# Designing a minibinder for a DUF6017 domain-containing protein

A tyrosine on one helix of the target meets side chains from both helices of a 94-residue minibinder. The target is a DUF6017 domain-containing protein from Bacillota, possibly just one domain of it. Nothing here is measured in a lab: structures and outcomes alike are computed.

Target: MTQESEDDTIRCDEMEQYYILAETVKQNIDYDVLLQSYPNEGQLVQGIYELIVETVAYTGKKLVVASNELPAELVKNRLMKLNFMHIQYVISSMKKNTTEIKNIKKYLLAALYNAPATMQGYYQAEVNHAAICKEKLT

Starting binder: GSRIERLKRKEKLLKYIFRKLIKYSKMSAEWFLNKIQIALKKLKKKKLDKEARKELKKVLAKLIRDLKESIKFFIKIIKRFARRIKRTERKIRQ

Modelled complex:
Amino acid sequence: MTQESEDDTIRCDEMEQYYILAETVKQNIDYDVLLQSYPNEGQLVQGIYELIVETVAYTGKKLVVASNELPAELVKNRLMKLNFMHIQYVISSMKKNTTEIKNIKKYLLAALYNAPATMQGYYQAEVNHAAICKEKLT
Amino acid sequence: GSRIERLKRKEKLLKYIFRKLIKYSKMSAEWFLNKIQIALKKLKKKKLDKEARKELKKVLAKLIRDLKESIKFFIKIIKRFARRIKRTERKIRQ
């Protein structure tokens, strides 16, 4: 009886920790405002939210992102820093992608993981690329 | 009564979302304006070679275009919520 009561308490603590993570992610990305901002893409917004939550709640040691095996804590820490603008950028990038997406979860995980760097680099990388090319030619 | 209480809760939620949309529109505009300012400062450098200057102008044009798109996106949604708030206020007074 005490053993079963302790097991139920441990299971409740794990579910509470999961819901705390889920609520934290929801607040970080402002999920409710995202849903209102994309009234015709509610399933996409929900799918992105759920993917972030399942990834940050993952208990294994390694995760595969963009065909690279990475420490899970690195991936989880980066996903925990995502905000509203990062999600907006990912959705915008996905809509502009004309290539067929075979594995939507794999695509989204990579896009989300890279969003802070890719968003900033999208506008800055063209300048750096031009400078690098000039140095090689000279 | 109960109907009026539901309408007042809806009004509070709509106003909350409206304030958040304004906050995010300002954050987006500030982000783009900051990047535009950085690009403009780089263009003022006399030592920048001609090819780098040309590419930087392309980046600046892209930033301005995307700022305009961000503004249009938020204005559309903000106007929708402003109308919903006004309609809800009218129903409360009925």

That tyrosine is Y123. Below, target residues are marked as such, and all others are the binder's. Each variant is made from, and compared with, the reference, meaning the best design so far.

## Around target V33, S37 and Y123

Q: With L21R/F73Y, is predicted binding tightened or loosened?

A: Loosened greatly, by the look of it. In the reference, L21 rests against target V33, and F73 against target S37 and Y38. The variant cannot be placed reliably. Burying a charge beside valine may be costly, but neither replacement is tested alone.

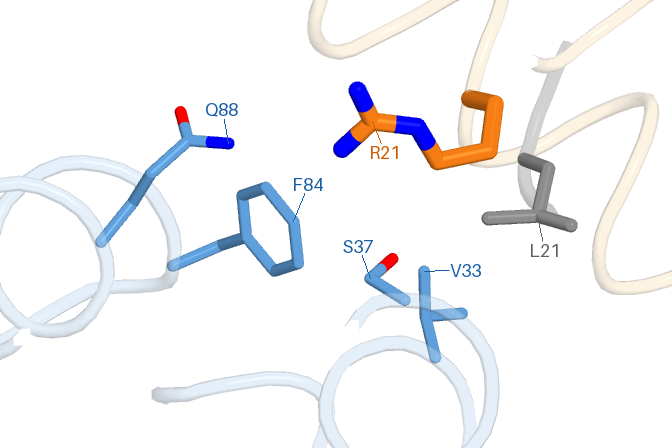
L21R near target V33, S37, F84 and Q88, with the old side chain gray, the new orange and target residues blue. Dashes in these pictures mark polar contacts in a single prediction; the text goes by what most predictions agree on, which may be fewer bonds.

Q: Does I77T weaken the predicted interaction?

A: No, it tightens, and I77T is carried forward. Both side chains lie against target S37, and R80 now reaches target P39. A smaller residue may let the second helix settle closer.

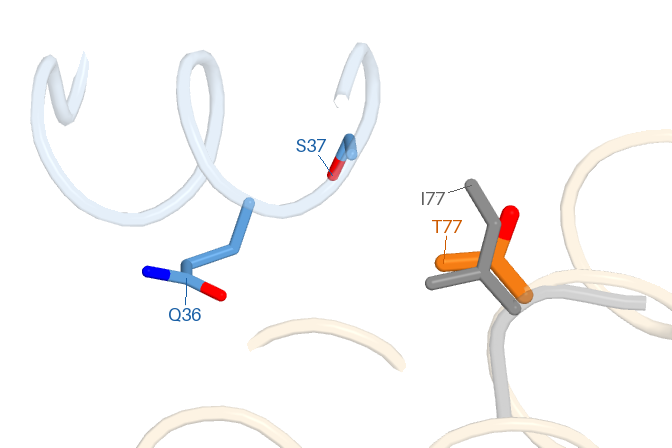
I77T beside target Q36 and S37.

Q: True or false: L63I makes a weaker predicted binder.

A: False, it is predicted to be stronger, and L63I joins the reference. Isoleucine keeps leucine's contact with target Y123. K35 gains that ring and a hydrogen bond to the target Q120 backbone, K42 bonds to target N128, and W31 leaves target M85. Branching nearer the backbone may adjust how the helices sit.

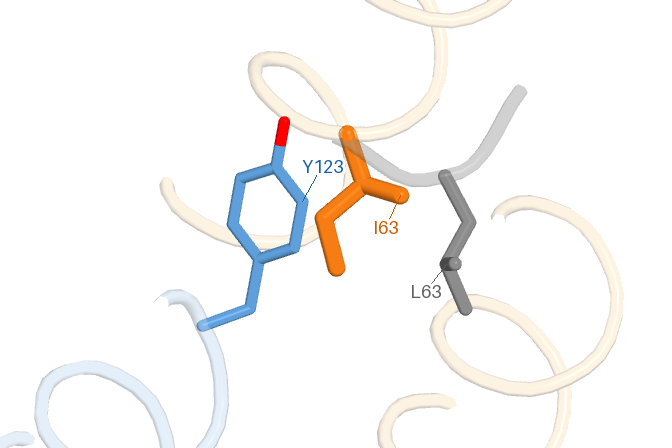
L63I beside target Y123.

Q: With R84K, is modelled binding tightened or loosened?

A: Seemingly neither, so the reference stays. Arginine hydrogen-bonds to target Q36, which the shorter lysine only grazes. That bond appears to contribute little.

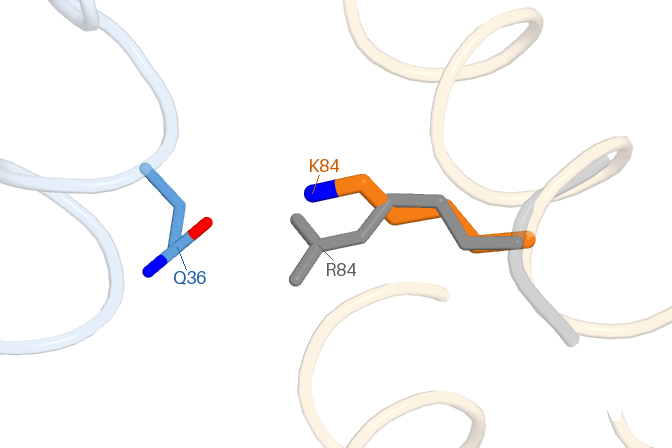
R84K beside target Q36.

## Along the target helix from M119 to A131

Q: Does W31M/D66F weaken the computed interaction?

A: Yes, it does. W31 lies against target M119 and Y123, whereas methionine only brushes target M85. F66 meets target Y89 and M119 but gives up aspartate's salt bridge to target K96 and hydrogen bond to target Y123. The binder shifts, and K62 loses its salt bridge to target E126. Either replacement could be responsible.

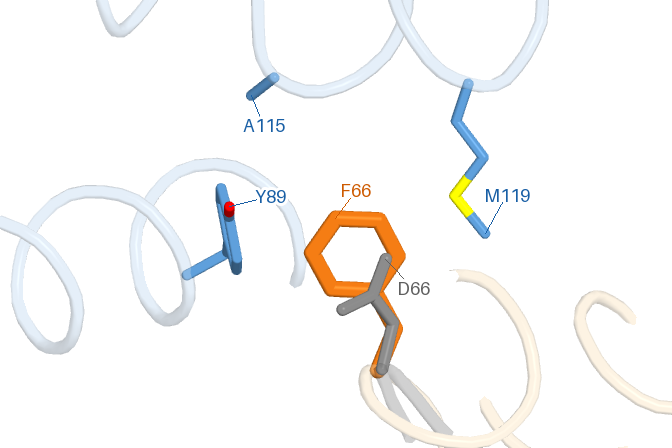
D66F near target Y89, A115 and M119, with the old binder overlaid on the new pose.

Q: True or false: F32H lowers expected affinity.

A: True, predicted binding weakens. Phenylalanine sits against target Y123, which the smaller, more polar histidine hardly reaches in this reference. Reduced ring contact is a plausible cause.

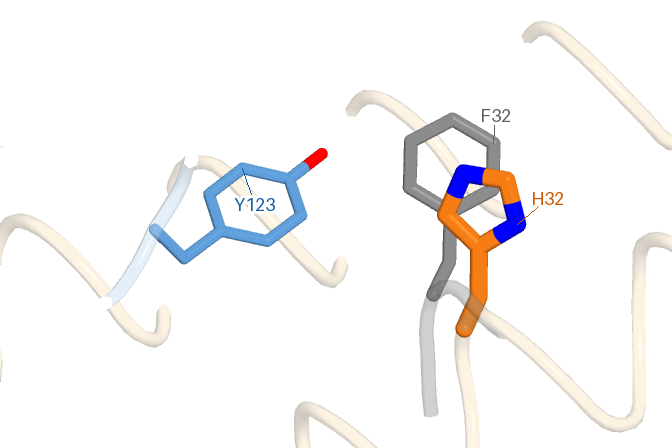
F32H beside target Y123.

Q: With K42Q, is predicted binding tightened or loosened?

A: Neither, it seems, and K42 stays. Glutamine retains the contact with target V127 but drops the hydrogen bond to target N128, suggesting that this bond is dispensable.

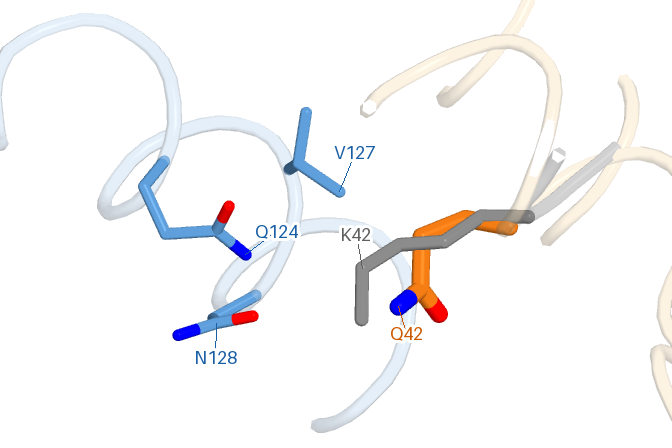
K42Q near target Q124, V127 and N128.

Q: Does F32I/E55W weaken the modelled interaction?

A: Yes, it weakens. E55 only skims target A130 and K134, while tryptophan lies against target H129 and A130 and hydrogen-bonds to the target E126 backbone. However, position 32 and K62 lose target Y123, and K35 loses its hydrogen bond. The gains at the edge apparently cannot offset these central losses.

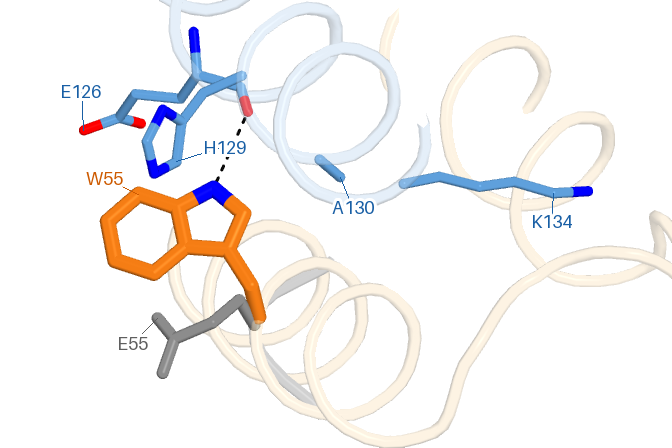
E55W near target E126, H129, A130 and K134.

Q: True or false: L48I weakens predicted binding.

A: True. From the binder's loop, leucine reaches target A131, but isoleucine finds no lasting contact, and K35's bond to target Q120 also disappears. The two side chains are equal in size, so shape probably matters here.

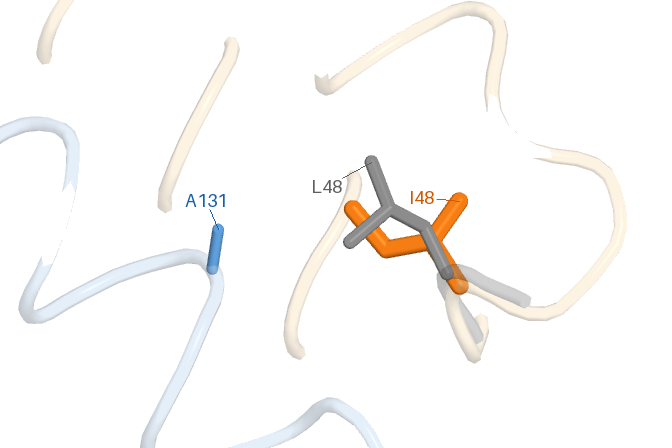
L48I beside target A131.

## Across the site, from target D30 to K134

Q: With K20S/F32V, is computed binding tightened or loosened?

A: Loosened, apparently. Serine keeps K20's contact with target V33 but cannot form its salt bridge to target D30, which gains a hydrogen bond from Y16. Valine lacks F32's contact with target Y123, and K62 loses that ring too. Lost charge pairing and lost packing may both contribute.

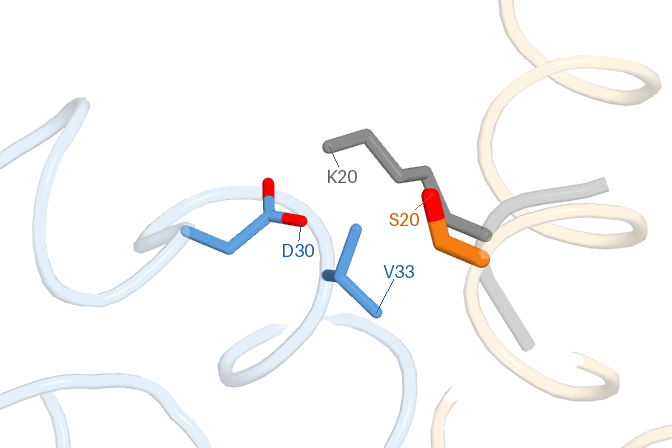
K20S beside target D30 and V33.

Q: Does K20R/V59Y weaken the predicted interaction?

A: Yes, severely. Arginine preserves lysine's contacts with target D30 and V33. Position 59 switches from target E126 to target Y123, while K35 loses that ring and K62 its salt bridge. Crowding by the bulky tyrosine is plausible, though arginine cannot be cleared of blame.

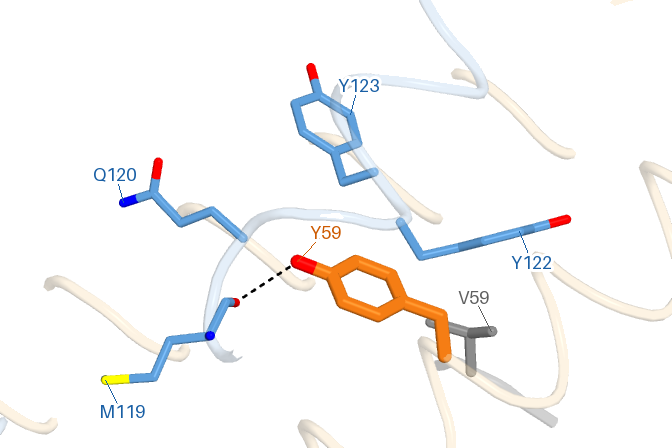
V59Y near target M119, Q120, Y122 and Y123, with the old binder overlaid on the new pose.

Q: True or false: L56I makes a weaker predicted binder.

A: False; modelled binding barely shifts, and L56 stays. Leucine rests on target V127, whereas isoleucine only skims target V127 and A130. V59 now meets that target valine, perhaps compensating.

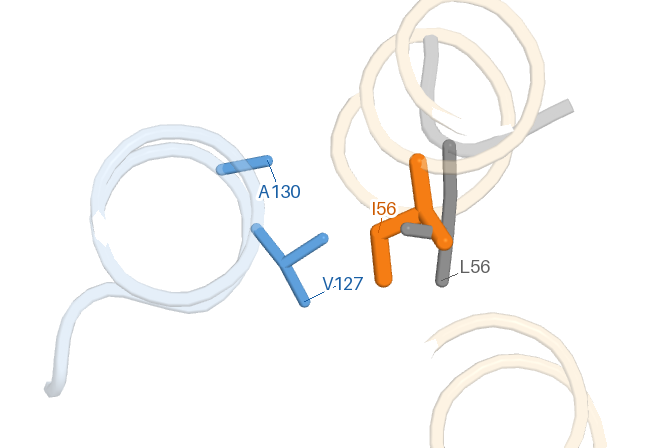
L56I beside target V127 and A130.

Q: With E51D/F73M, is expected binding tightened or loosened?

A: Seemingly neither, and the reference stands. Both acidic side chains touch target K134. Methionine trades F73's packing against target S37 and Y38 for glancing contact with target S37 and Q88, and K42 and R84 lose their hydrogen bonds. The contacts do not explain why this costs so little.

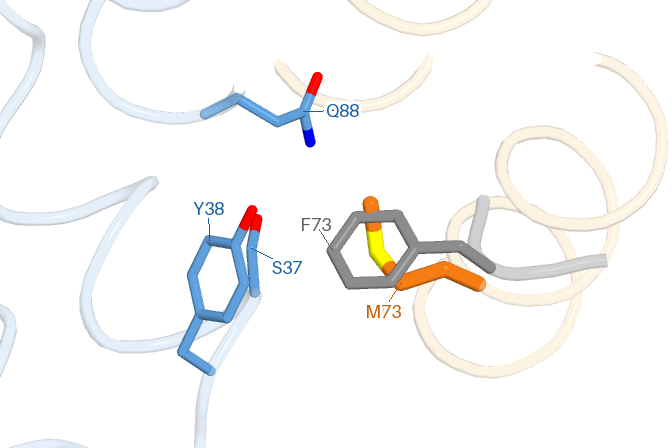
F73M near target S37, Y38 and Q88.

Q: Does K20L/E51D weaken the computed interaction?

A: Yes, greatly. Leucine still meets target V33 but forfeits the salt bridge to target D30, and this time D51 loses target K134. Y24 also leaves target V33, and R65 approaches the like-charged target K96. Since E51D is tolerated in the previous variant, K20L is the likelier cause.

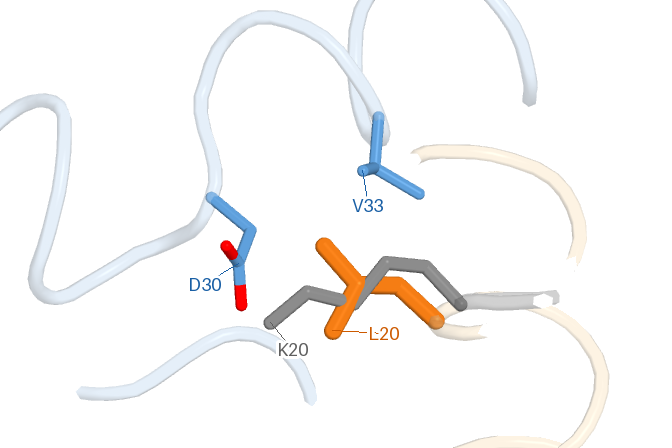
K20L beside target D30 and V33.

Q: True or false: L21Y/D66I lowers predicted affinity.

A: True, by a wide margin. No dependable placement emerges, so the new contacts are unknown. Tyrosine may be too large for leucine's place against target V33, and isoleucine cannot reproduce D66's polar bonds to target K96 and Y123.

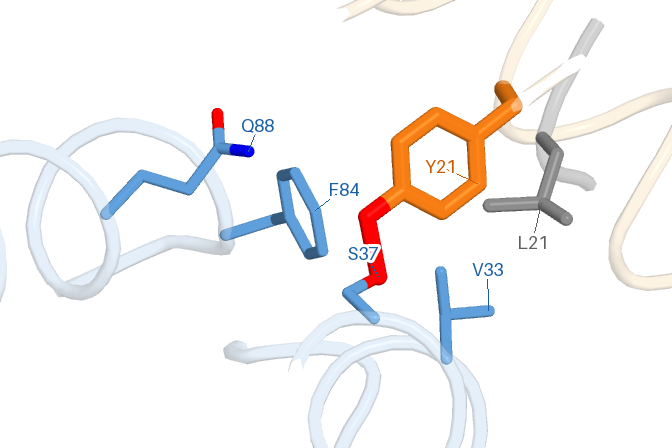
L21Y near target V33, S37, F84 and Q88.

## Beside target Y123 and Q36

Q: With K35R/D66E, is modelled binding tightened or loosened?

A: Loosened, by the look of it. Glutamate keeps aspartate's bonds to target K96 and Y123. Arginine stays on that tyrosine but lacks lysine's bond to target Q120. W31 regains target M85, while F32 loses target Y123. With both charges conserved, the longer side chains may be disturbing the packing.

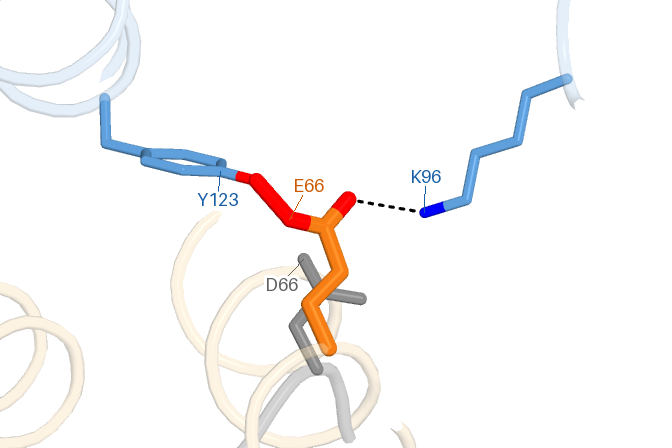
D66E beside target K96 and Y123.

Q: Does T77V/F81V weaken the predicted interaction?

A: No, it tightens greatly, and both replacements are kept. In the reference, T77 only grazes target Q36 and S37; valine, similar in shape but nonpolar, sits against the serine. V81 largely gives up F81's contact with target Q36. Meanwhile Y16 hydrogen-bonds to target D30, and I17 reaches target D32. Compact side chains may seat this end better, though the credit cannot be divided.

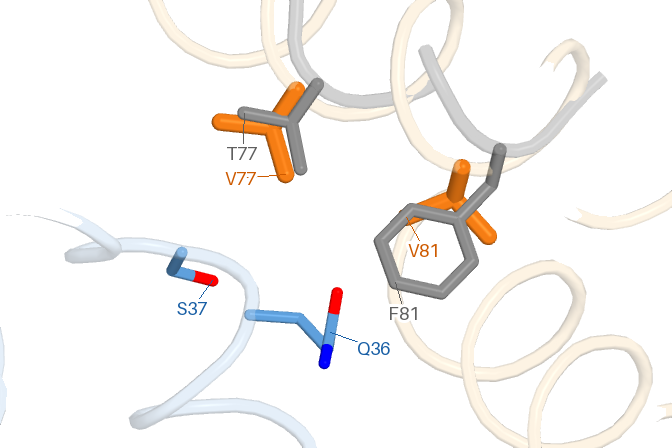
T77V/F81V beside target Q36 and S37.

Q: True or false: F32H/K35G makes a weaker predicted binder.

A: False, it is predicted to be stronger and becomes the reference. Glycine gives up K35's bond to target Q120 and most of its contact with target Y123, but histidine now rests against that ring as phenylalanine did. Y24 and M27 gain target M85 and Y16 settles against target D30, while V59 leaves target E126 and K62 leaves target Y123. Since F32H alone hurts an earlier reference, removing the lysine side chain may let histidine fit, though the intervening valines could also matter.

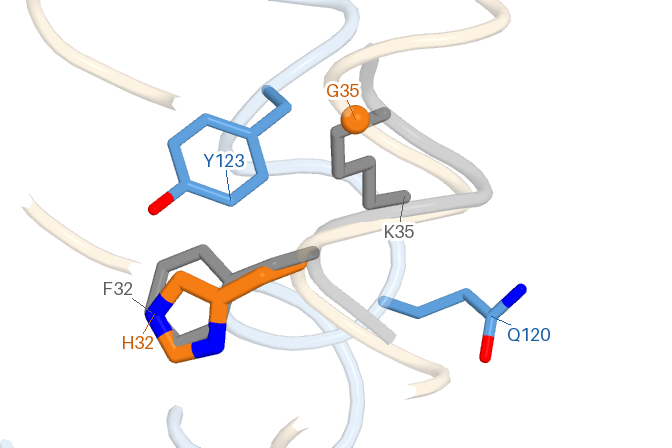
F32H/K35G beside target Q120 and Y123.

## The whole interface

The best design carries F32H/K35G/L63I/I77V/F81V and is predicted to bind far better than the start.

Final binder: GSRIERLKRKEKLLKYIFRKLIKYSKMSAEWHLNGIQIALKKLKKKKLDKEARKELKKVLAKIIRDLKESIKFFIKVIKRVARRIKRTERKIRQ

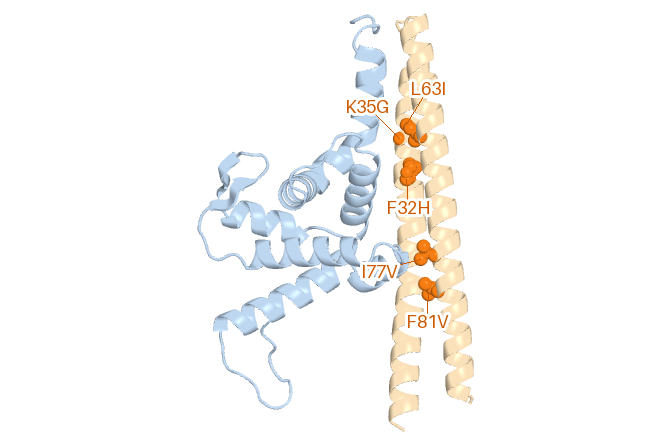
The final complex, with the target pale blue, the binder pale orange and side chains that differ from the start as orange spheres.

Around target Y123, the predictions favor a close-fitting cluster: W31, an aromatic ring at 32, isoleucine at 63 and a short, hydrogen-bonding acid at 66. Histidine at 32 is favored only in the design with glycine at 35. Near target D30 and V33, they favor a positive K20, a nonpolar L21 and hydrogen bonds from Y16 and Y24. Compact valines at 77 and 81 suit target Q36 and S37, and leucine is preferred to isoleucine at 48. Positions 42, 56, 73 and 84 each tolerate a conservative replacement.

The predictions argue against removing the charge at 20, placing charge or bulk at 21, using aliphatic residues at 32, putting a large ring at 59, or making 66 nonpolar. These warnings come from paired replacements, so each remains an inference about its position.